Mutating a nanobody against peptidyl-prolyl cis-trans isomerase A-like 4G

The target is human peptidyl-prolyl cis-trans isomerase A-like 4G.

Target sequence: MVNSVIFFDITVDGKPLGRISIKQFADKIPKTAENFRALSTGEKGFRYKGSCFHRIIPGFMCQGGDFTHPNGTGDKSIYGEKFDDENLIRKHTGSGILSMANAGPNTNGSQFFICTAKTEWLDGKHVAFGKVKERVNIVEAMEHFGYRNSKTSKKITIADCGQF

Starting nanobody, numbered sequentially along the chain: QVQLVESGGGLVQAGGSLRLSCAASGFTLSLALTAWFRRAPGKEREFVAAIDADDGSTYYADSVKGRFTISRDHAKNTVSLQMNSLRPEDTAVYYCAAKVIFAGGYDRPKAYDYWGQGTRVTVSA

All structures and mutation effects described here are computed predictions, not measurements.

Round 1 makes L31Q and R108D in the binder. L31, in CDR1, lies against target I57 and has a backbone hydrogen bond to target R55, while R108, in CDR3, bonds to the backbone of target A103. The modelled interaction gets weaker, so the starting design remains the parent, the best design so far and the base for further mutations. Q31 keeps both contacts, but D108 has no steady partner. Either a polar side chain beside an isoleucine or the charge reversal could be responsible.

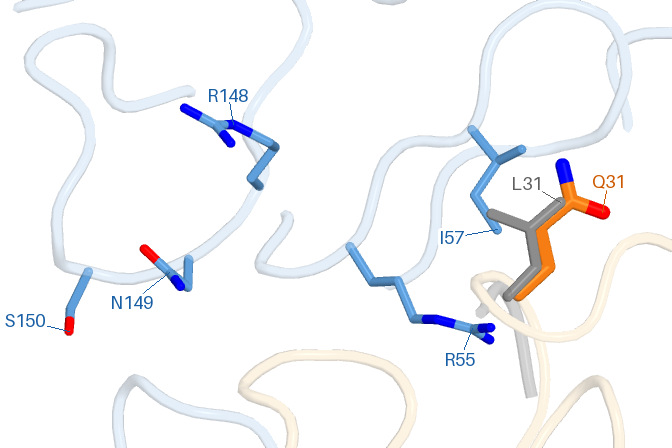
L31Q near target R55 and I57, with the old side chain in gray, the new one in orange and target residues in blue. These views use one predicted model apiece and draw its polar contacts as dashes; the description keeps to bonds found in a majority of the models.

Round 2 pairs L31Y, beside target I57, with F102I in CDR3. Binder F102 rests on target R55 and bonds through its backbone to target Q63. This pair also weakens the modelled interaction and is dropped. Y31 reaches target F60 and I102 keeps the old contacts, but neighbouring binder A103 loses its backbone bond to target N102 and its contact with target Q111. A small shift in CDR3 may explain the cost.

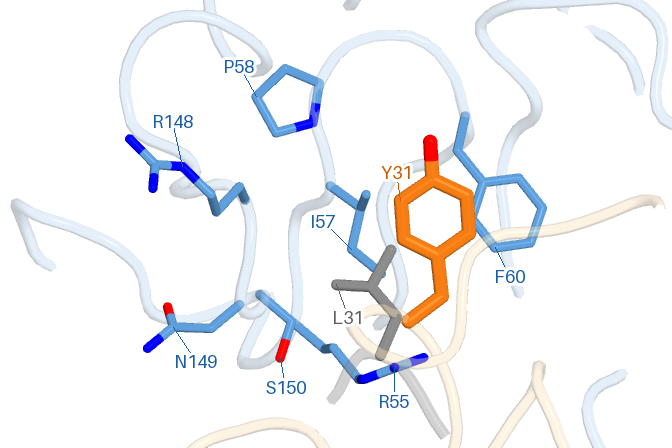
L31Y near target R55, I57 and F60.

Round 3 combines F102I, R108D and K110R. The first two replace residues touching target R55, Q63 and A103, whereas K110 only grazes the target loop from A103 to P105. Again the predicted interaction is weaker than the parent's. I102 and R110 behave like their predecessors, D108 loses hold, and binder K99 and A103 both lose hydrogen bonds to target N102. Loosening along this loop is a plausible cause, though no single mutation can be blamed.

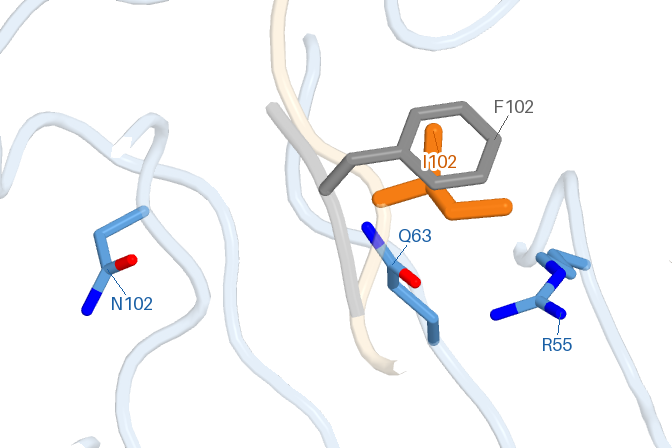
F102I with target R55, Q63 and N102.

Round 4 takes K110R, at the fringe of that loop, with A111S, replacing an alanine that sits against target A103. The modelled interaction hardly changes, and the parent stays. S111 gains a hydrogen bond to the backbone of target A103 as binder R108 loses its own, so one may compensate for the other.

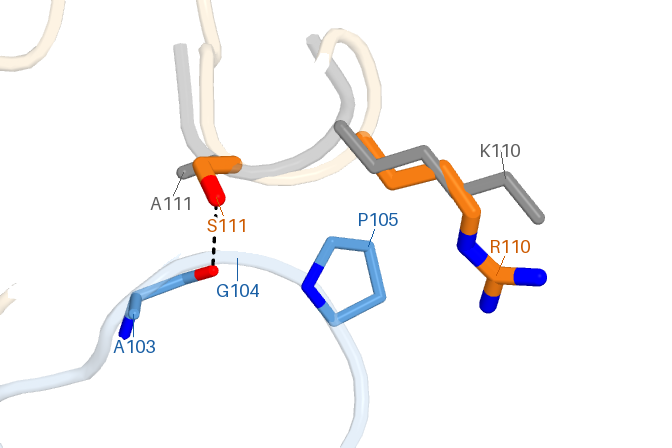
K110R and A111S beside target A103, G104 and P105.

Round 5 makes A53L and D55E in CDR2. Binder A53 brushes target R55, N149 and S150, and binder D55 just reaches target K151. The result is a weaker modelled interaction, and neither mutation is kept. L53 now presses on target R55, while E55 has no stable contact. Binder D54 shifts its salt bridge from target R55 to K151, and binder F102 also leaves the arginine. The larger leucine may be crowding its neighbours out.

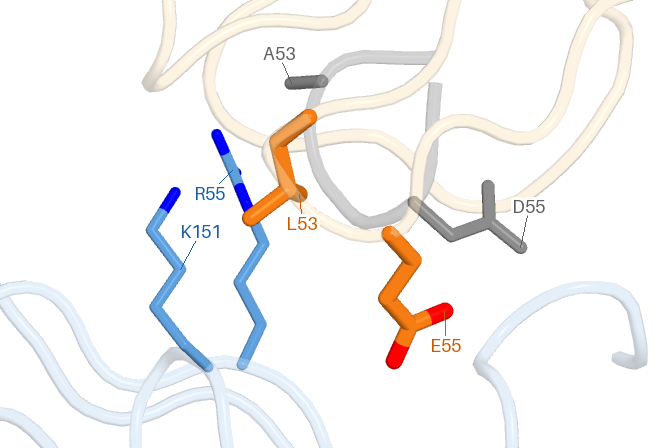
A53L and D55E with target R55 and K151.

Round 6 introduces K99Q and A111L. Binder K99 touches and hydrogen-bonds to target N102, and A111 meets the adjacent target A103. The modelled interaction becomes far weaker, and the pair is discarded. The complex cannot be placed reliably, so there are no new contacts to explain the loss or to separate the two mutations.

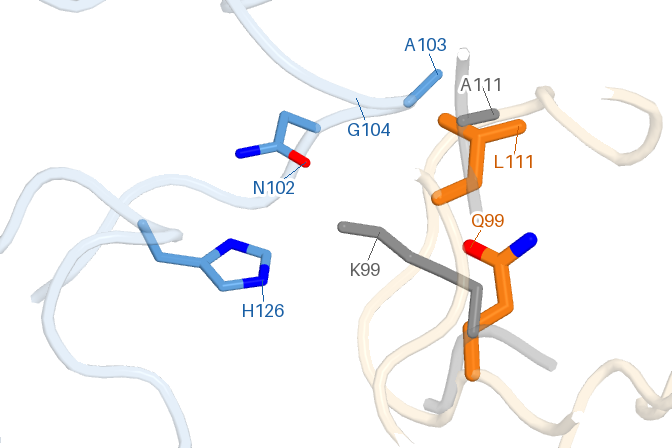
K99Q and A111L with target N102, A103 and H126.

Round 7 tries F102L and R108F, replacing the ring on target R55 and the arginine bonded to target A103. Predicted binding weakens, leaving the parent in place. L102 keeps the backbone bond to target Q63 but leans toward target A103, and F108 finds no lasting partner. Binder L31 moves from target R55 and I57 to F60 and W121. The binder seems to settle differently, for reasons that could involve either mutation.

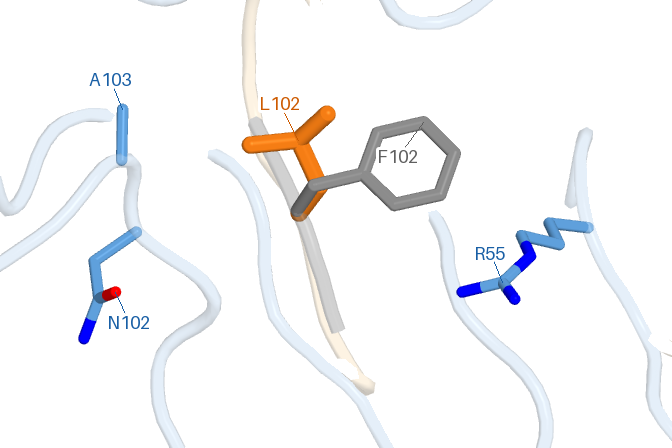
F102L near target R55, N102 and A103.

Round 8 joins V100F with F102I. Binder V100 touches target F60 and W121 and has a backbone bond to target R55, the residue on which F102 rests. The modelled interaction gets slightly stronger, and this design becomes the parent. F100 keeps valine's contacts and adds target L122. I102 retains only its bond to target Q63, and binder L31 trades target R55 and I57 for F60. Fuller coverage of the hydrophobic patch may help, but the gain belongs to the pair.

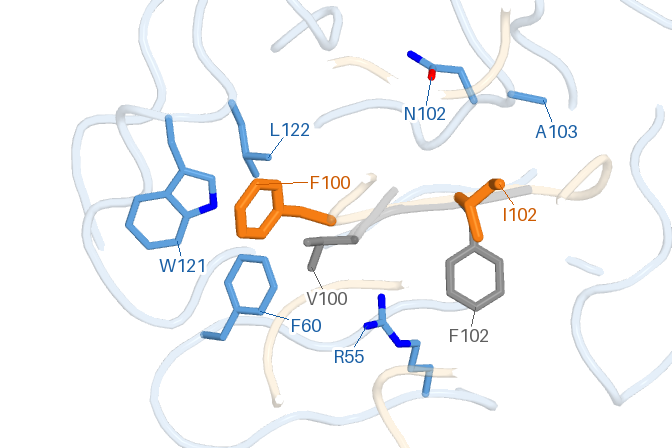
V100F and F102I with target R55, F60, W121 and L122.

Round 9 makes K99L and A103Q. Binder K99 bonds to target N102, while binder A103 nestles among target A101, N102 and Q111, bonding backbone to backbone with N102. The modelled interaction holds about level, so neither is carried forward. L99 has no steady contact, but Q103 hydrogen-bonds to target D75 and the backbone of target N102. Its longer polar side chain may make up for the missing lysine.

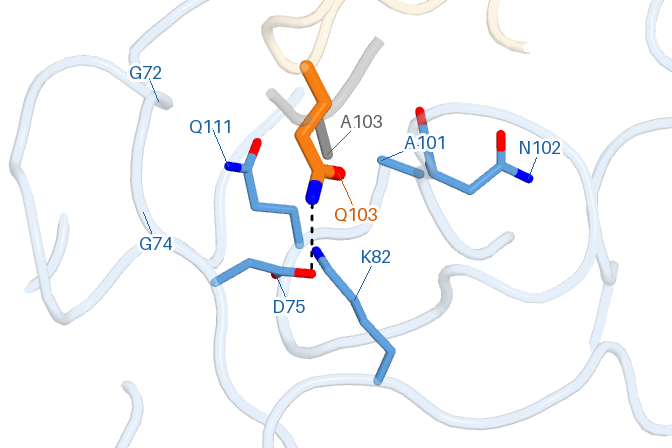
A103Q among target D75, A101, N102 and Q111.

Round 10 puts A103Y in that same niche and adds R108Y, removing the arginine bonded to target A103. There is no appreciable change in the predicted interaction, and the parent stands. Y103 bonds to target D75 and contacts the surrounding residues, while Y108 only skims the target. Binder F100 loses target F60 and L122, suggesting that the niche accepts a large residue at some cost to packing nearby.

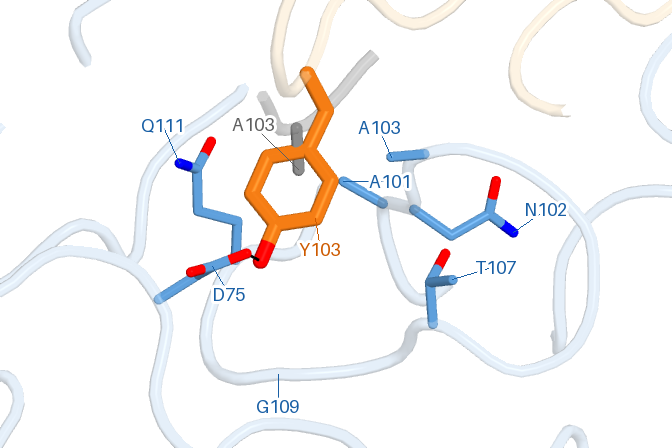
A103Y among target D75, A101, N102 and Q111.

Round 11 makes F100A and I102F. Binder F100 covers target F60, W121 and L122, and I102 bonds to target Q63. The modelled interaction stays about the same, and so the parent is retained. A100 keeps only its backbone bond to target R55, but F102 returns to that arginine, binder L31 regains target R55 and I57, and binder F27 meets target W121. The two arrangements appear to be comparable ways of covering this surface.

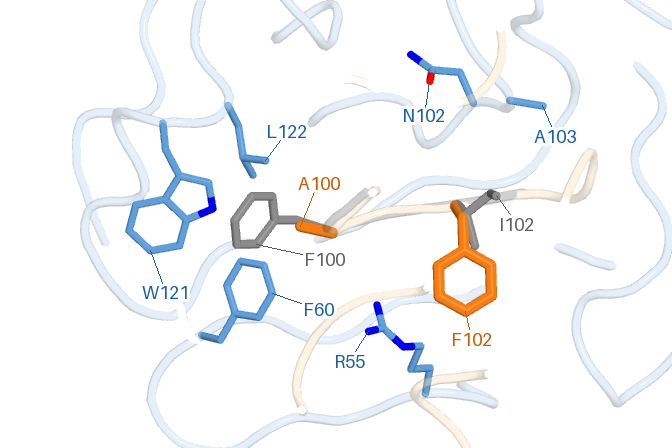
F100A and I102F with target R55, F60, W121 and L122.

Round 12 changes CDR2 with A53G and D54G. Binder A53 lightly touches target R55, and D54 lies against it in a salt bridge. The modelled interaction strengthens, making this the new parent. G53 has no steady contact and G54 merely grazes target R148, but binder G104 gains a backbone bond to target G72, while binder Y114 loses its bond to target W121. Smaller, more flexible residues may let the binder seat better. The D54 salt bridge is evidently dispensable here.

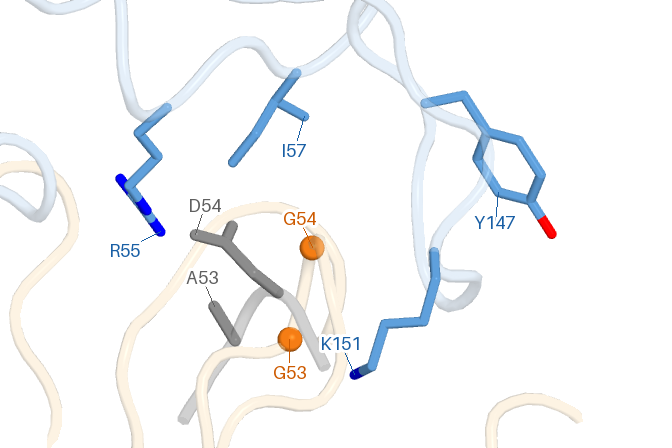
A53G and D54G near target R55, I57, Y147 and K151.

Round 13 applies L31Y and G54D. In this parent, L31 touches target F60 and G54 lies just within reach of target R148. The predicted interaction is essentially unchanged, and the pair is set aside. Y31 spreads over target I57, F60 and W121 and bonds to target R55 and G59, while D54 meets target I57. Losing the bond between binder G104 and target G72 may offset these additions. More contacts need not mean stronger predicted binding.

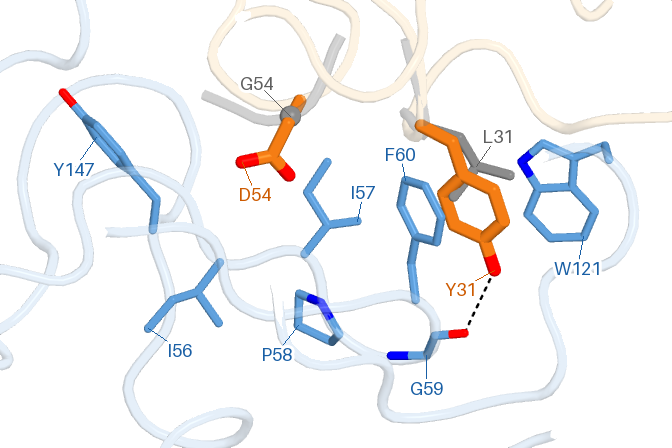
L31Y and G54D with target I57, G59, F60 and W121.

Round 14 makes L31Y and G54D again, beside target F60 and R148, together with T34I, at a CDR1 position with no steady target contact. The modelled interaction gets stronger, and all three pass into the parent. Y31 again covers target I57, F60 and W121, and D54 touches I57, yet I34 makes no lasting contact. Comparison with round 13 isolates T34I as the difference in this background. Its contacts do not explain the gain, though isoleucine might improve packing within the nanobody and support the binding loops.

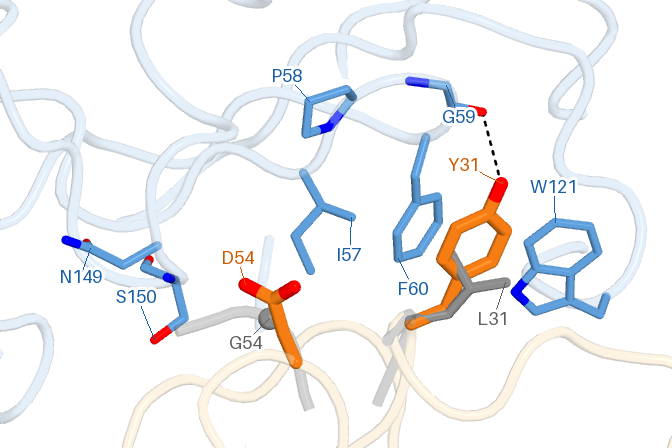
L31Y and G54D near target I57, F60, W121 and N149.

Round 15 tests Y31W and A111T. Binder Y31 spans target I57, F60 and W121, and A111 sits on target A103. Little changes in the strength of the modelled interaction, so the parent stays. W31 keeps target F60 and W121 but gives up I57, and T111 preserves alanine's contact. Although several CDR3 contacts shift, another aromatic at 31 and a modestly larger residue at 111 seem to be tolerated.

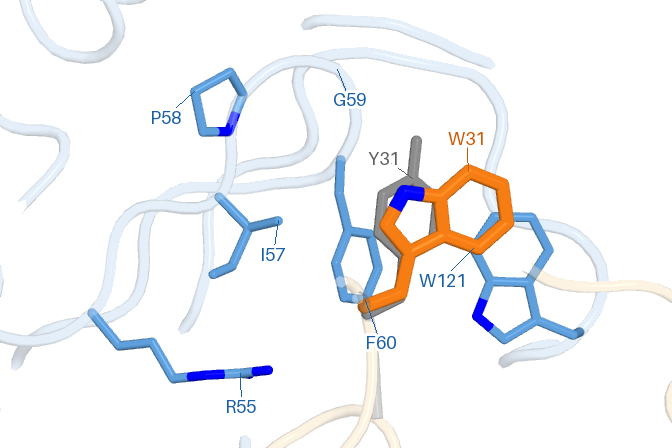
Y31W with target R55, I57, F60 and W121.

Round 16 makes G104L and A111Q. Binder G104 grazes target G72 and A103, and A111 rests against the latter. The modelled interaction remains level, and neither mutation is adopted. L104 reaches target T73, and the binder's new Q111 still touches target A103. There appears to be room for these side chains, with no net benefit from filling it.

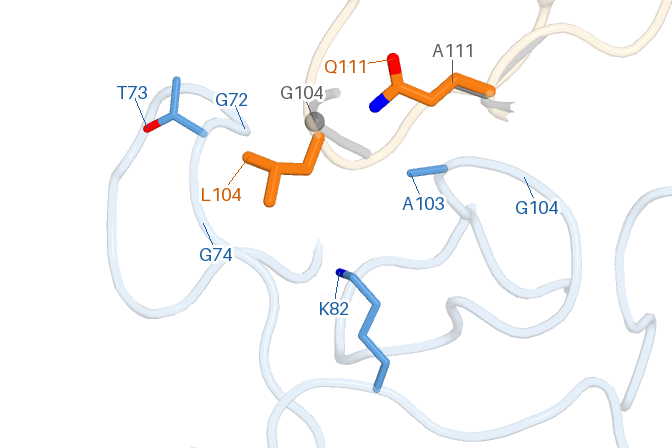
G104L and A111Q near target G72, T73, K82 and A103.

The best design overall comes from round 14, and its modelled interaction is far stronger than that of the start, with a confidently predicted interface. It carries L31Y, T34I, A53G, V100F and F102I, with position 54 back to aspartate.

Final sequence: QVQLVESGGGLVQAGGSLRLSCAASGFTLSYALIAWFRRAPGKEREFVAAIDGDDGSTYYADSVKGRFTISRDHAKNTVSLQMNSLRPEDTAVYYCAAKFIIAGGYDRPKAYDYWGQGTRVTVSA

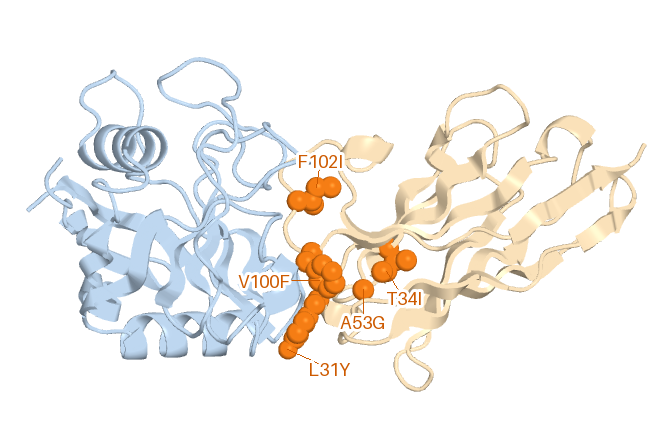
The whole final complex, with the target in pale blue, the binder in pale orange and side chains that differ from the start as orange spheres.

The predictions favor a binder that covers this target's hydrophobic surface and secures it with backbone hydrogen bonds. Binder I101 sits at the centre, among target F60, M61, A101, F113, L122 and H126. A hydrophobic side chain suits that pocket, although no alternative is tested. Beside it, the best design uses aromatics at 31 and 100 to cover target I57, F60, W121 and L122. Positions 100 and 102 are best chosen together, since phenylalanine with isoleucine and alanine with phenylalanine fare alike. The backbones of binder 31 and 100 bond to target R55, that of 102 to target Q63, and that of 103 to target N102, which binder K99 also holds. Alanine is enough at binder 103 and 111.

Around this core, the predictions favor isoleucine at binder 34 and a small residue at 53, and they do not require a salt bridge from 54. They disfavor A53L with D55E and, most sharply, K99Q with A111L. Aspartate or phenylalanine at 108, glutamine at 31 and leucine at 102 appear only in designs with weaker modelled interactions, so they are reasonable choices to avoid, bearing in mind that each comes with other mutations.